Fitting a minibinder to a bacterial Zn-ribbon domain-containing OB-fold protein

How can one small protein cover both a helical stretch and a neighbouring sheet, where oily side chains lie among charged and polar ones? Burying nonpolar surface is favorable, but polar groups that lose their water need new partners. This site on a bacterial Zn-ribbon domain-containing OB-fold protein poses that problem to a three-helix binder of 89 residues.

Target sequence: MYVRSAMHKRRWCTLKVALCPVMQHSSWGLMMSKATKIQPRPTTVSEPYWQGCSDKELRLQFCTSCNKHQFYPRIVCSTCGSSELEWQKASGQGTIASFTVVRRGVSEAYTAPYLVALIDLAEGVRMMSQVLTSNPDDGRLRVGANVAVSFVEWSPEMMVPVFTLA

Starting binder: SPEEEEDLRQAREVLELILYALENMDRFYEANPGDGKAHAEVKMFIGAVRKLLDNAAEGVIPDPDQVEDIVNATIFMFKALVQEHFPGQ

Predicted starting complex, target first:
């Protein structure tokens, strides 16, 4: 359970040091500035995505002007600025781009252990999600591993996508 | 004991730094909607850290392995936020 107090002290110091680059990152000030600006958020823009999750279907926007998918639901294409966007069912296939392991559970929604990962979807967009696994030390769980989407109940009113090894 | 009190104080300092980072990312996502899954992850970790701080206030030293997982996840989520919203920074 717990290690001896002397060993804990070294670990706490190491963890504080690890957080310093976050607090000193050049983008921290920009993030804080934008965090204080209150803007209306059009919830209707993301509604088809969440409806898709309820239907156990991953949906992405597709720009018909530049023929690219995008994940963050927006009113215009983030690549070319066109308003010619349509919603499409995504394949649900992707690869792990990067990840970190959560060995000790932090939520009842997901049973530890699992990965928090950035997933490169086959459609050329990246999203953050969990990769569920009974063994996070499985050698197949690595950058480049193939994963496929499934859906879990995050709350009684909300389904969210997760991924498992394909 | 004095050793346990110092250990608890150090653990609390780590947890408070984590919470500060997560709460600012939460506020950023509230004002700048994007990957809804990323925002949900931030909220989940805020809840976990608050629970650990509540336990620490009652004298329970958190598991350093669990806190390390949370630190790593916080750094991961911050890097993802920067890459998405501040490319080239």
């Amino acid at each position: 359970m717990y290690v001896r107090s002397a060993m804990h002290k070294r670990r706490w110091c190491t963890l504080k040091v690890a957080l310093c680059p976050v607090m000193q990152h050049s983008s921290w000030g920009l993030m804080m500035s934008k965090a204080t600006k209150i803007q209306p958020r059009p919830t209707t823009v993301s509604e088809p995505y969440w409806q898709g999750c309820s239907d156990k279907e991953l949906r992405l926007q597709f720009c018909t002007s530049c023929n690219k998918h995008q994940f963050y639901p927006r009113i215009v294409c983030s690549t070319c600025g066109s308003s010619e966007l349509e919603w499409q069912k995504a394949s649900g296939q992707g690869t792990i781009a990067s990840f970190t392991v959560v060995r000790r559970g932090v939520s009842e929604a997901y049973t530890a252990p699992y990965l928090v990962a950035l997933i490169d979807l086959a459609e050329g967009v990246r999203m953050m999600s969990q990769v569920l696994t009974s063994n996070p030390d499985d050698g197949r769980l690595r950058v480049g591993a193939n994963v496929a989407v499934s859906f879990v109940e995050w709350s009684p009113e909300m389904m969210v996508p997760v991924f498992t090894l394909a | 004991s004095p050793e346990e009190e110092e250990d608890l104080r150090q653990a609390r300092e780590v947890l408070e730094l984590i919470l500060y980072a997560l709460e600012n990312m939460d506020r950023f996502y509230e004002a700048n909607p994007g990957d809804g899954k990323a925002h949900a992850e931030v909220k989940m970790f805020i809840g976990a850290v608050r629970k650990l701080l509540d336990n620490a206030a009652e004298g329970v030293i958190p598991d350093p392995d669990q806190v390390e997982d949370i630190v790593n996840a916080t750094i991961f989520m911050f890097k993802a936020l920067v890459q998405e919203h501040f490319p080239g920074q």

All structures and effects on binding here come from computation, not measurement. Each variant changes binder residues in the current lead, initially the starting design, and is compared with that lead.

What does I70→Q do in helix 3?

Result: It is predicted to diminish binding. I70 rests against target V106, and an amide probably suits that nonpolar neighbour less well, though the variant cannot be placed reliably. The lead stands.

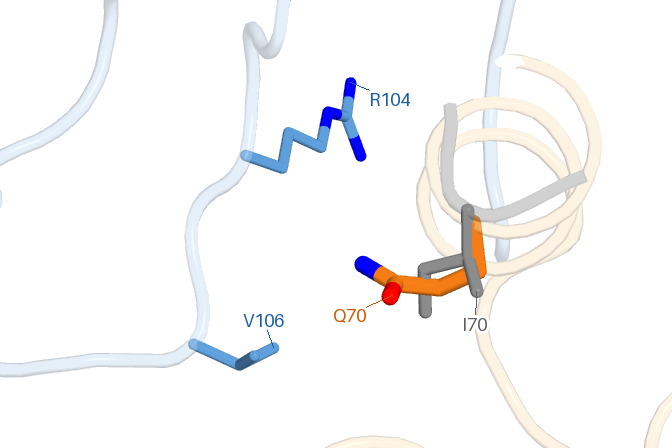
I70→Q beside target R104 and V106, with the old side chain gray, the new one orange and target residues blue. The close-ups each come from a single predicted structure, whose polar contacts are dashed; a bond that most other predictions lack is treated as absent in the text.

How does V14→W + P64→N fare?

Result: This variant is expected to be a much weaker binder. V14 in helix 1 meets target W12, L15 and K16, while P64 in helix 3 meets target H8, R11 and W12. No dependable structure emerges, but added bulk or added polarity could spoil the fit around that shared tryptophan.

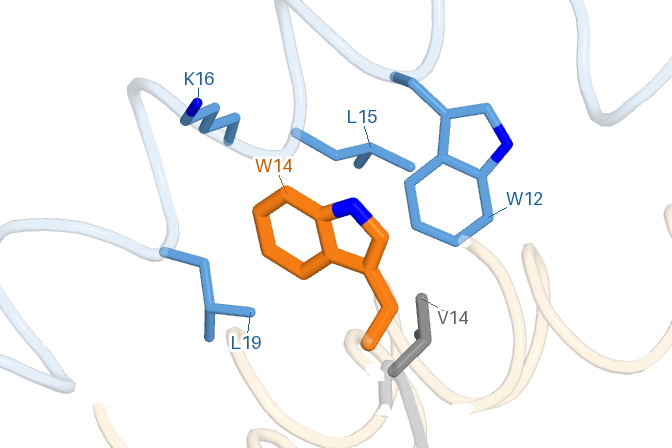
V14→W among target W12, L15, K16 and L19.

What follows from L17→F + E84→D?

Result: The pair is predicted to be harmful. L17 in helix 1 touches target K16 and L19, and E84 in helix 3 hydrogen-bonds to target Y72. The ring may be too large or the aspartate too short, but their placement is uncertain.

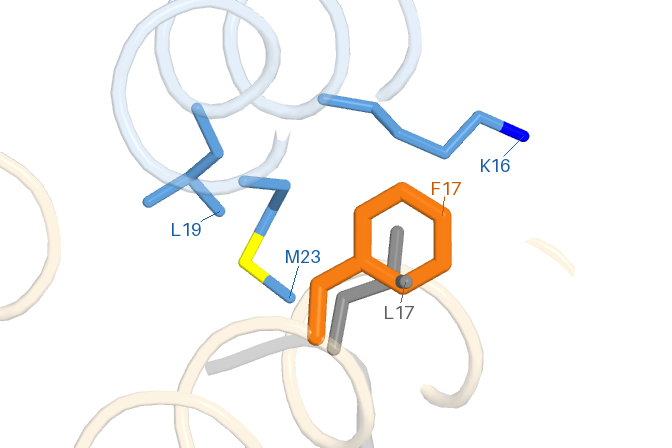
L17→F near target K16, L19 and M23.

What about P33→G + K37→M?

Result: Together they are predicted to boost binding greatly, and both enter the current lead. In the loop, G33 largely gives up proline's contact with target R41. In helix 2, M37 loses lysine's hydrogen bonds to target Y110 and Q130 but still lies against target V160 and P161. Methionine may fill this space without the cost of burying a charge, although neither change is tested alone.

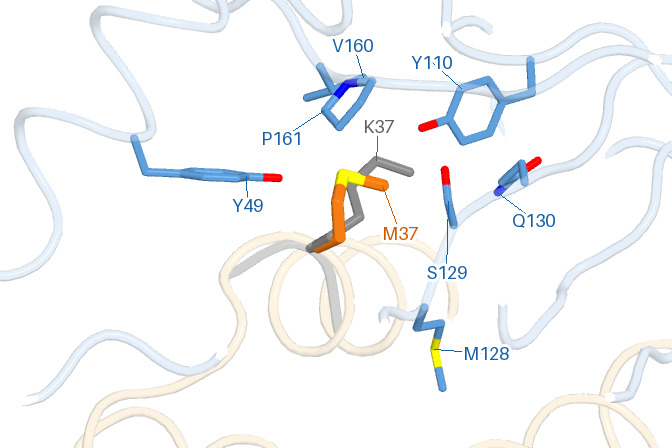
K37→M with target Y110, Q130, V160 and P161.

How does F28→Y + A73→L compare with this lead?

Result: It is predicted to be very harmful. Y28 in helix 1 keeps target M31 and K34 and adds A35. In helix 3, A73 only grazes target T100, whereas L73 reaches target V116. Binder M37, E41 and I75 each lose a contact, suggesting that extra bulk shifts the interface.

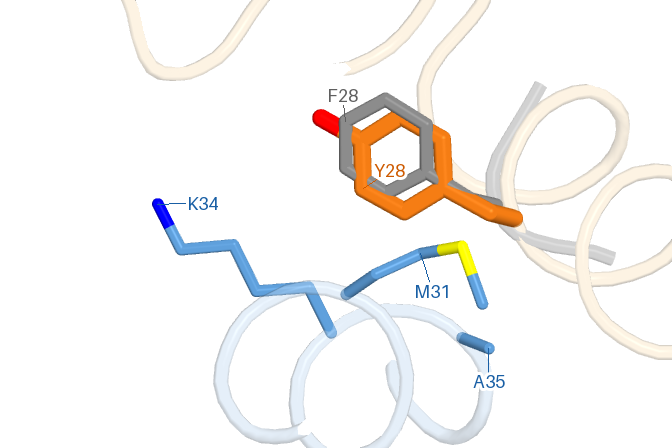
F28→Y beside target M31, K34 and A35.

Does Q10→M matter in helix 1?

Result: It is predicted to be harmless but no help, so Q10 stays. Methionine keeps the contact with target W12 and trades a hydrogen bond to target K16 for contact with target K9, plausibly an even exchange.

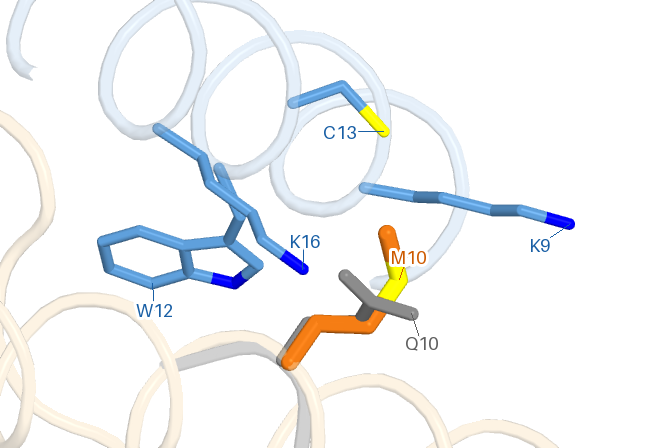
Q10→M near target K9, W12 and K16.

What happens with E6→N + A38→L?

Result: The pair is predicted to diminish binding sharply. N6 in helix 1 nearly loses glutamate's contact with target K9, while L38 in helix 2 meets target M128 just as alanine does. Crowding there is possible, but the contacts do not explain so large an effect.

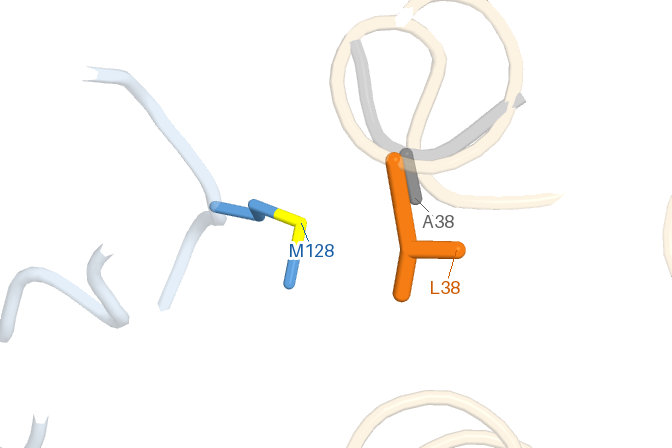
A38→L next to target M128.

How does helix 3 respond to V71→W + A73→Q?

Result: A far weaker binder is expected, and its position on the target is unclear. In the lead, V71 sits against target L15 and L19, and A73 skims target T100. Both replacements are larger, so either may lack room.

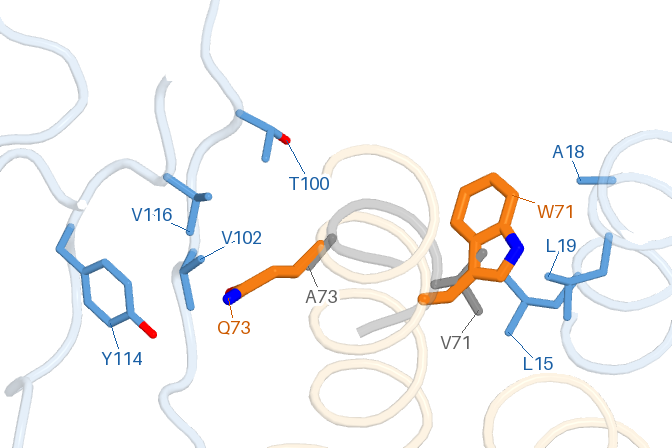
V71→W + A73→Q with target L15, L19, T100 and V116.

What is the effect of L17→T + A21→I in helix 1?

Result: The pair is predicted to be helpful and joins the current lead. L17 touches target K16, L19 and M23, of which threonine keeps only L19. A21 touches just target W28, whereas isoleucine adds target L19, V22 and M23. Moving bulk one turn along the helix seems to cover this oily patch better, though the credit cannot be divided.

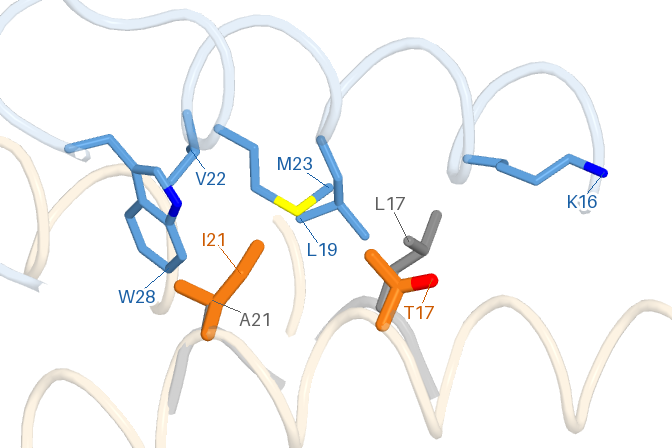
L17→T + A21→I facing target K16, L19, V22, M23 and W28.

Where does A31→V + E41→Y rank?

Result: It is expected to be a weaker binder. In helix 1, V31 firms up a marginal contact with target K37. In helix 2, Y41 keeps target M128 and Q130, adds V116, S129 and W154, and now hydrogen-bonds to the Q130 backbone. Binder M44, however, loses target W154, so the ring may gain its contacts at a neighbour's expense.

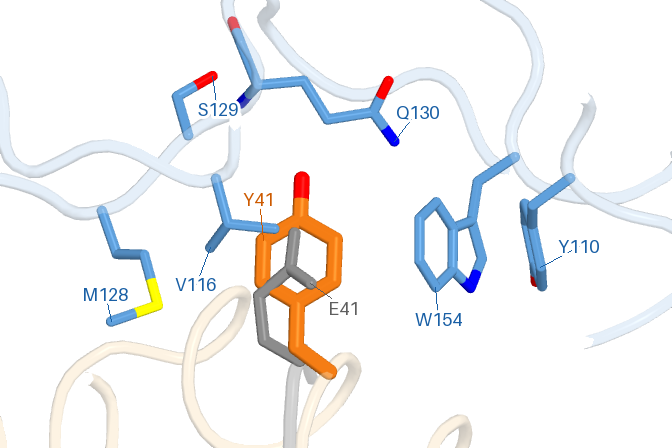
E41→Y among target V116, M128, S129, Q130 and W154.

What does F76→D do in helix 3?

Result: It is predicted to be severely harmful. F76 lies across target strand residues S98, F99, T100, V116, A117, L118 and M128. The variant has no trustworthy pose, but aspartate would presumably leave a cavity and put a charge against a largely nonpolar surface.

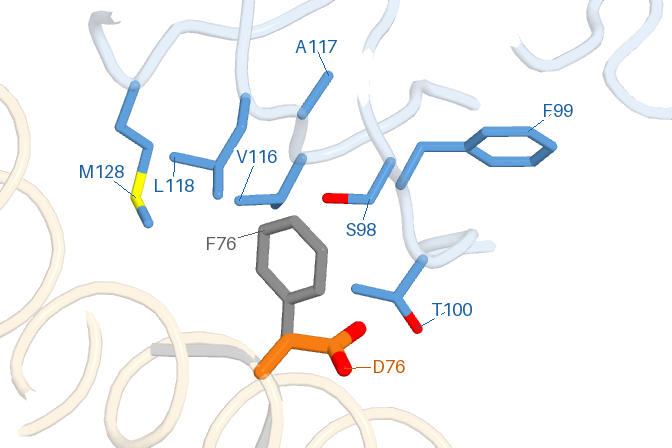
F76→D, overlaid on the lead's pose, with target F99, T100, V116, L118 and M128.

What comes of Y20→F + D35→E?

Result: These changes are predicted to diminish binding. F20 in helix 1 retains target M23 and W28 and adds M32. In the loop, D35 touches target F71 and hydrogen-bonds to the target M128 backbone, whereas E35 only brushes target F71 and Y72. The longer acid may miss that bond's geometry, though its effect is not isolated.

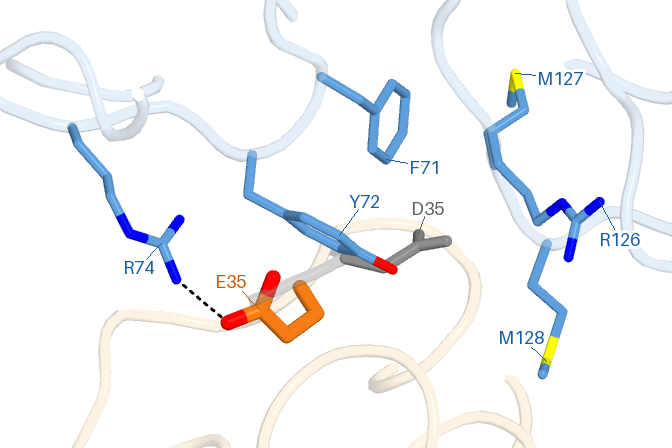
D35→E near target F71, Y72 and M128.

And Q66→E + L81→A, both in helix 3?

Result: This variant is expected to bind more weakly. E66 still touches target R104 but loses the hydrogen bond to the target G105 backbone, probably because a carboxylate cannot donate one. A81 scarcely reaches target M31, which leucine contacts. Either loss could matter.

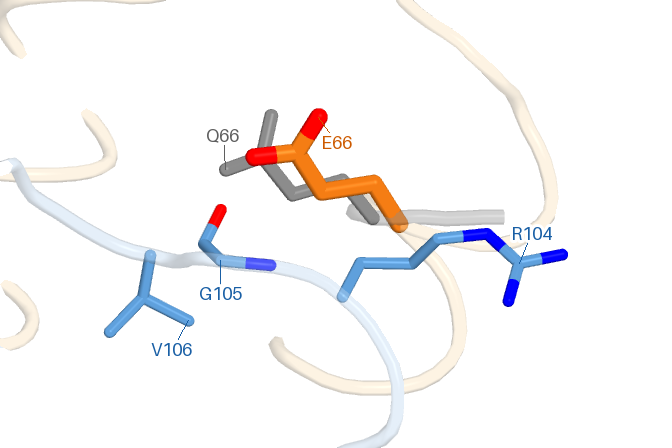
Q66→E beside target R104, G105 and V106.

How does A38→G fare?

Result: It is predicted to be harmful. Contact with target M128 fades, and binder D35 loses target F71 and its bond to the M128 backbone, bonding to target S46 instead. Alanine's methyl group probably steadies both this corner and helix 2.

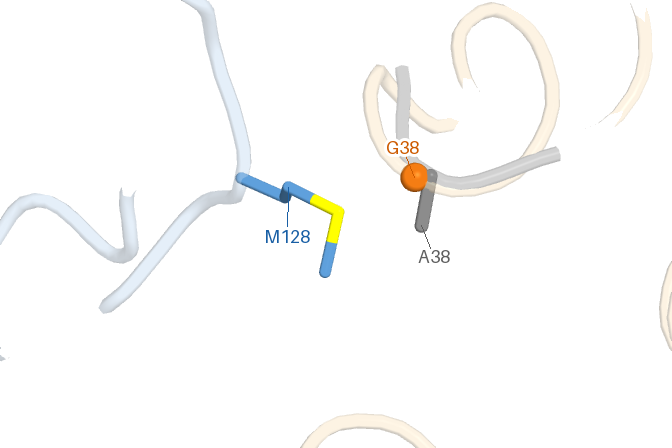
A38→G next to target M128.

What about A40→S in helix 2?

Result: The change is predicted to diminish binding. A40 grazes target W154, while serine makes no lasting contact and binder M44 loses that same tryptophan. The hydroxyl may unsettle a nonpolar edge, but the evidence is thin.

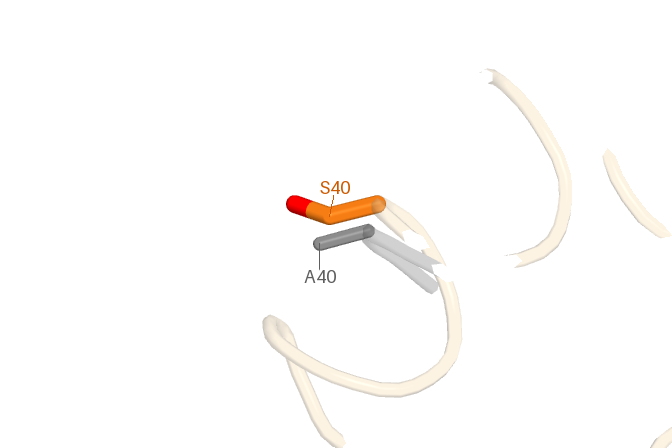
A40→S, with no target residue near enough to draw.

What happens with A31→Y + G33→F?

Result: The pair is predicted to be harmless, with no real gain, and the lead stands. Y31 meets target A35, where alanine makes only glancing contacts, and F33, like glycine, hardly touches the target. Gains and losses elsewhere appear to cancel.

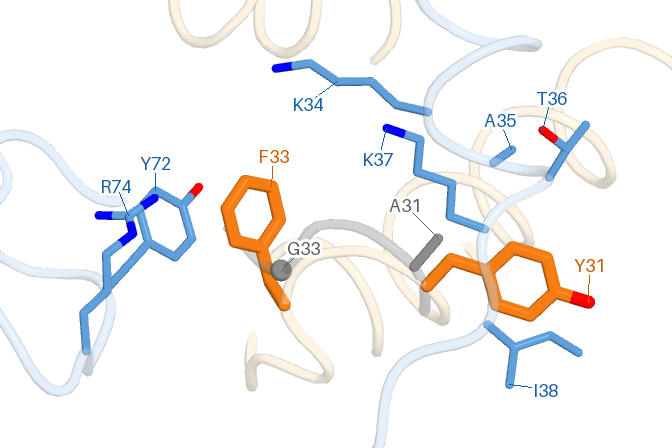
A31→Y + G33→F near target K34, A35, K37, Y72 and R74.

How does E41→L compare?

Result: It is predicted to boost binding and is kept. Leucine gives up the hydrogen bond to target Q130, still touches target M128 and Q130, and adds W154. Binder M37 gains target M128, S129 and Q130, although helix 1 loses some contacts. A medium-sized nonpolar side chain seems to suit this spot better than an acid. Tyrosine may be too large, but it is tested only alongside A31→V.

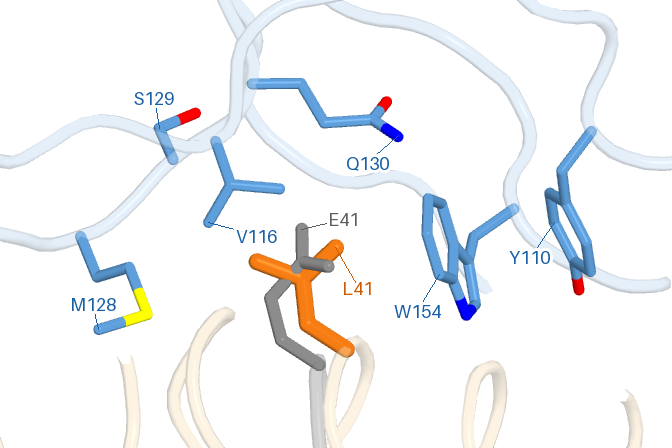
E41→L among target M128, S129, Q130 and W154.

The best design overall carries L17→T + A21→I + P33→G + K37→M + E41→L. It is expected to be a much stronger binder than the start, and its interface is modelled with confidence.

Final binder: SPEEEEDLRQAREVLETILYILENMDRFYEANGGDGMAHALVKMFIGAVRKLLDNAAEGVIPDPDQVEDIVNATIFMFKALVQEHFPGQ

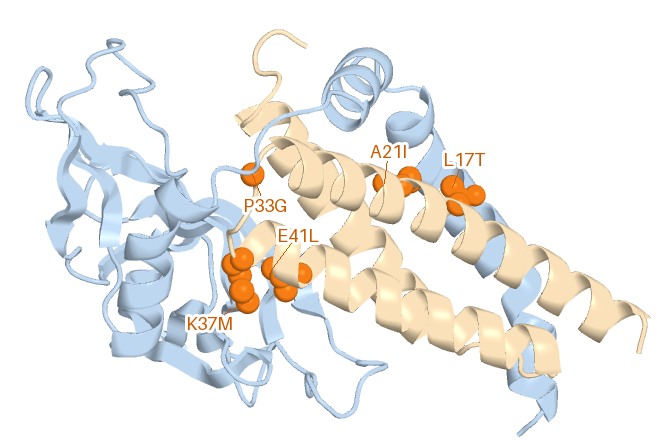
The final complex, with the target pale blue, the binder pale orange and side chains that differ from the start as orange spheres.

What does this target want from a binder? Over the target's strands, the predictions favor nonpolar side chains: the ring of binder F76, leucine at 41, methionine at 37 (tested with glycine at 33), and small alanines at 38 and 40. Along the target's helices they favor binder I21 paired with T17, and retaining the compact V14, P64 and V71. Binder I70 suits target V106, while binder D35 and Q66, which can hydrogen-bond to the target backbone, also seem worth keeping.

The predictions disfavor a charge at binder position 76, polar replacements at 70 or 40, and glycine at 38. Less certainly, because the changes come in pairs, they disfavor extra bulk at 14, 38, 71 and 73. Overall, they favor added nonpolar surface only where it fits without displacing its neighbours.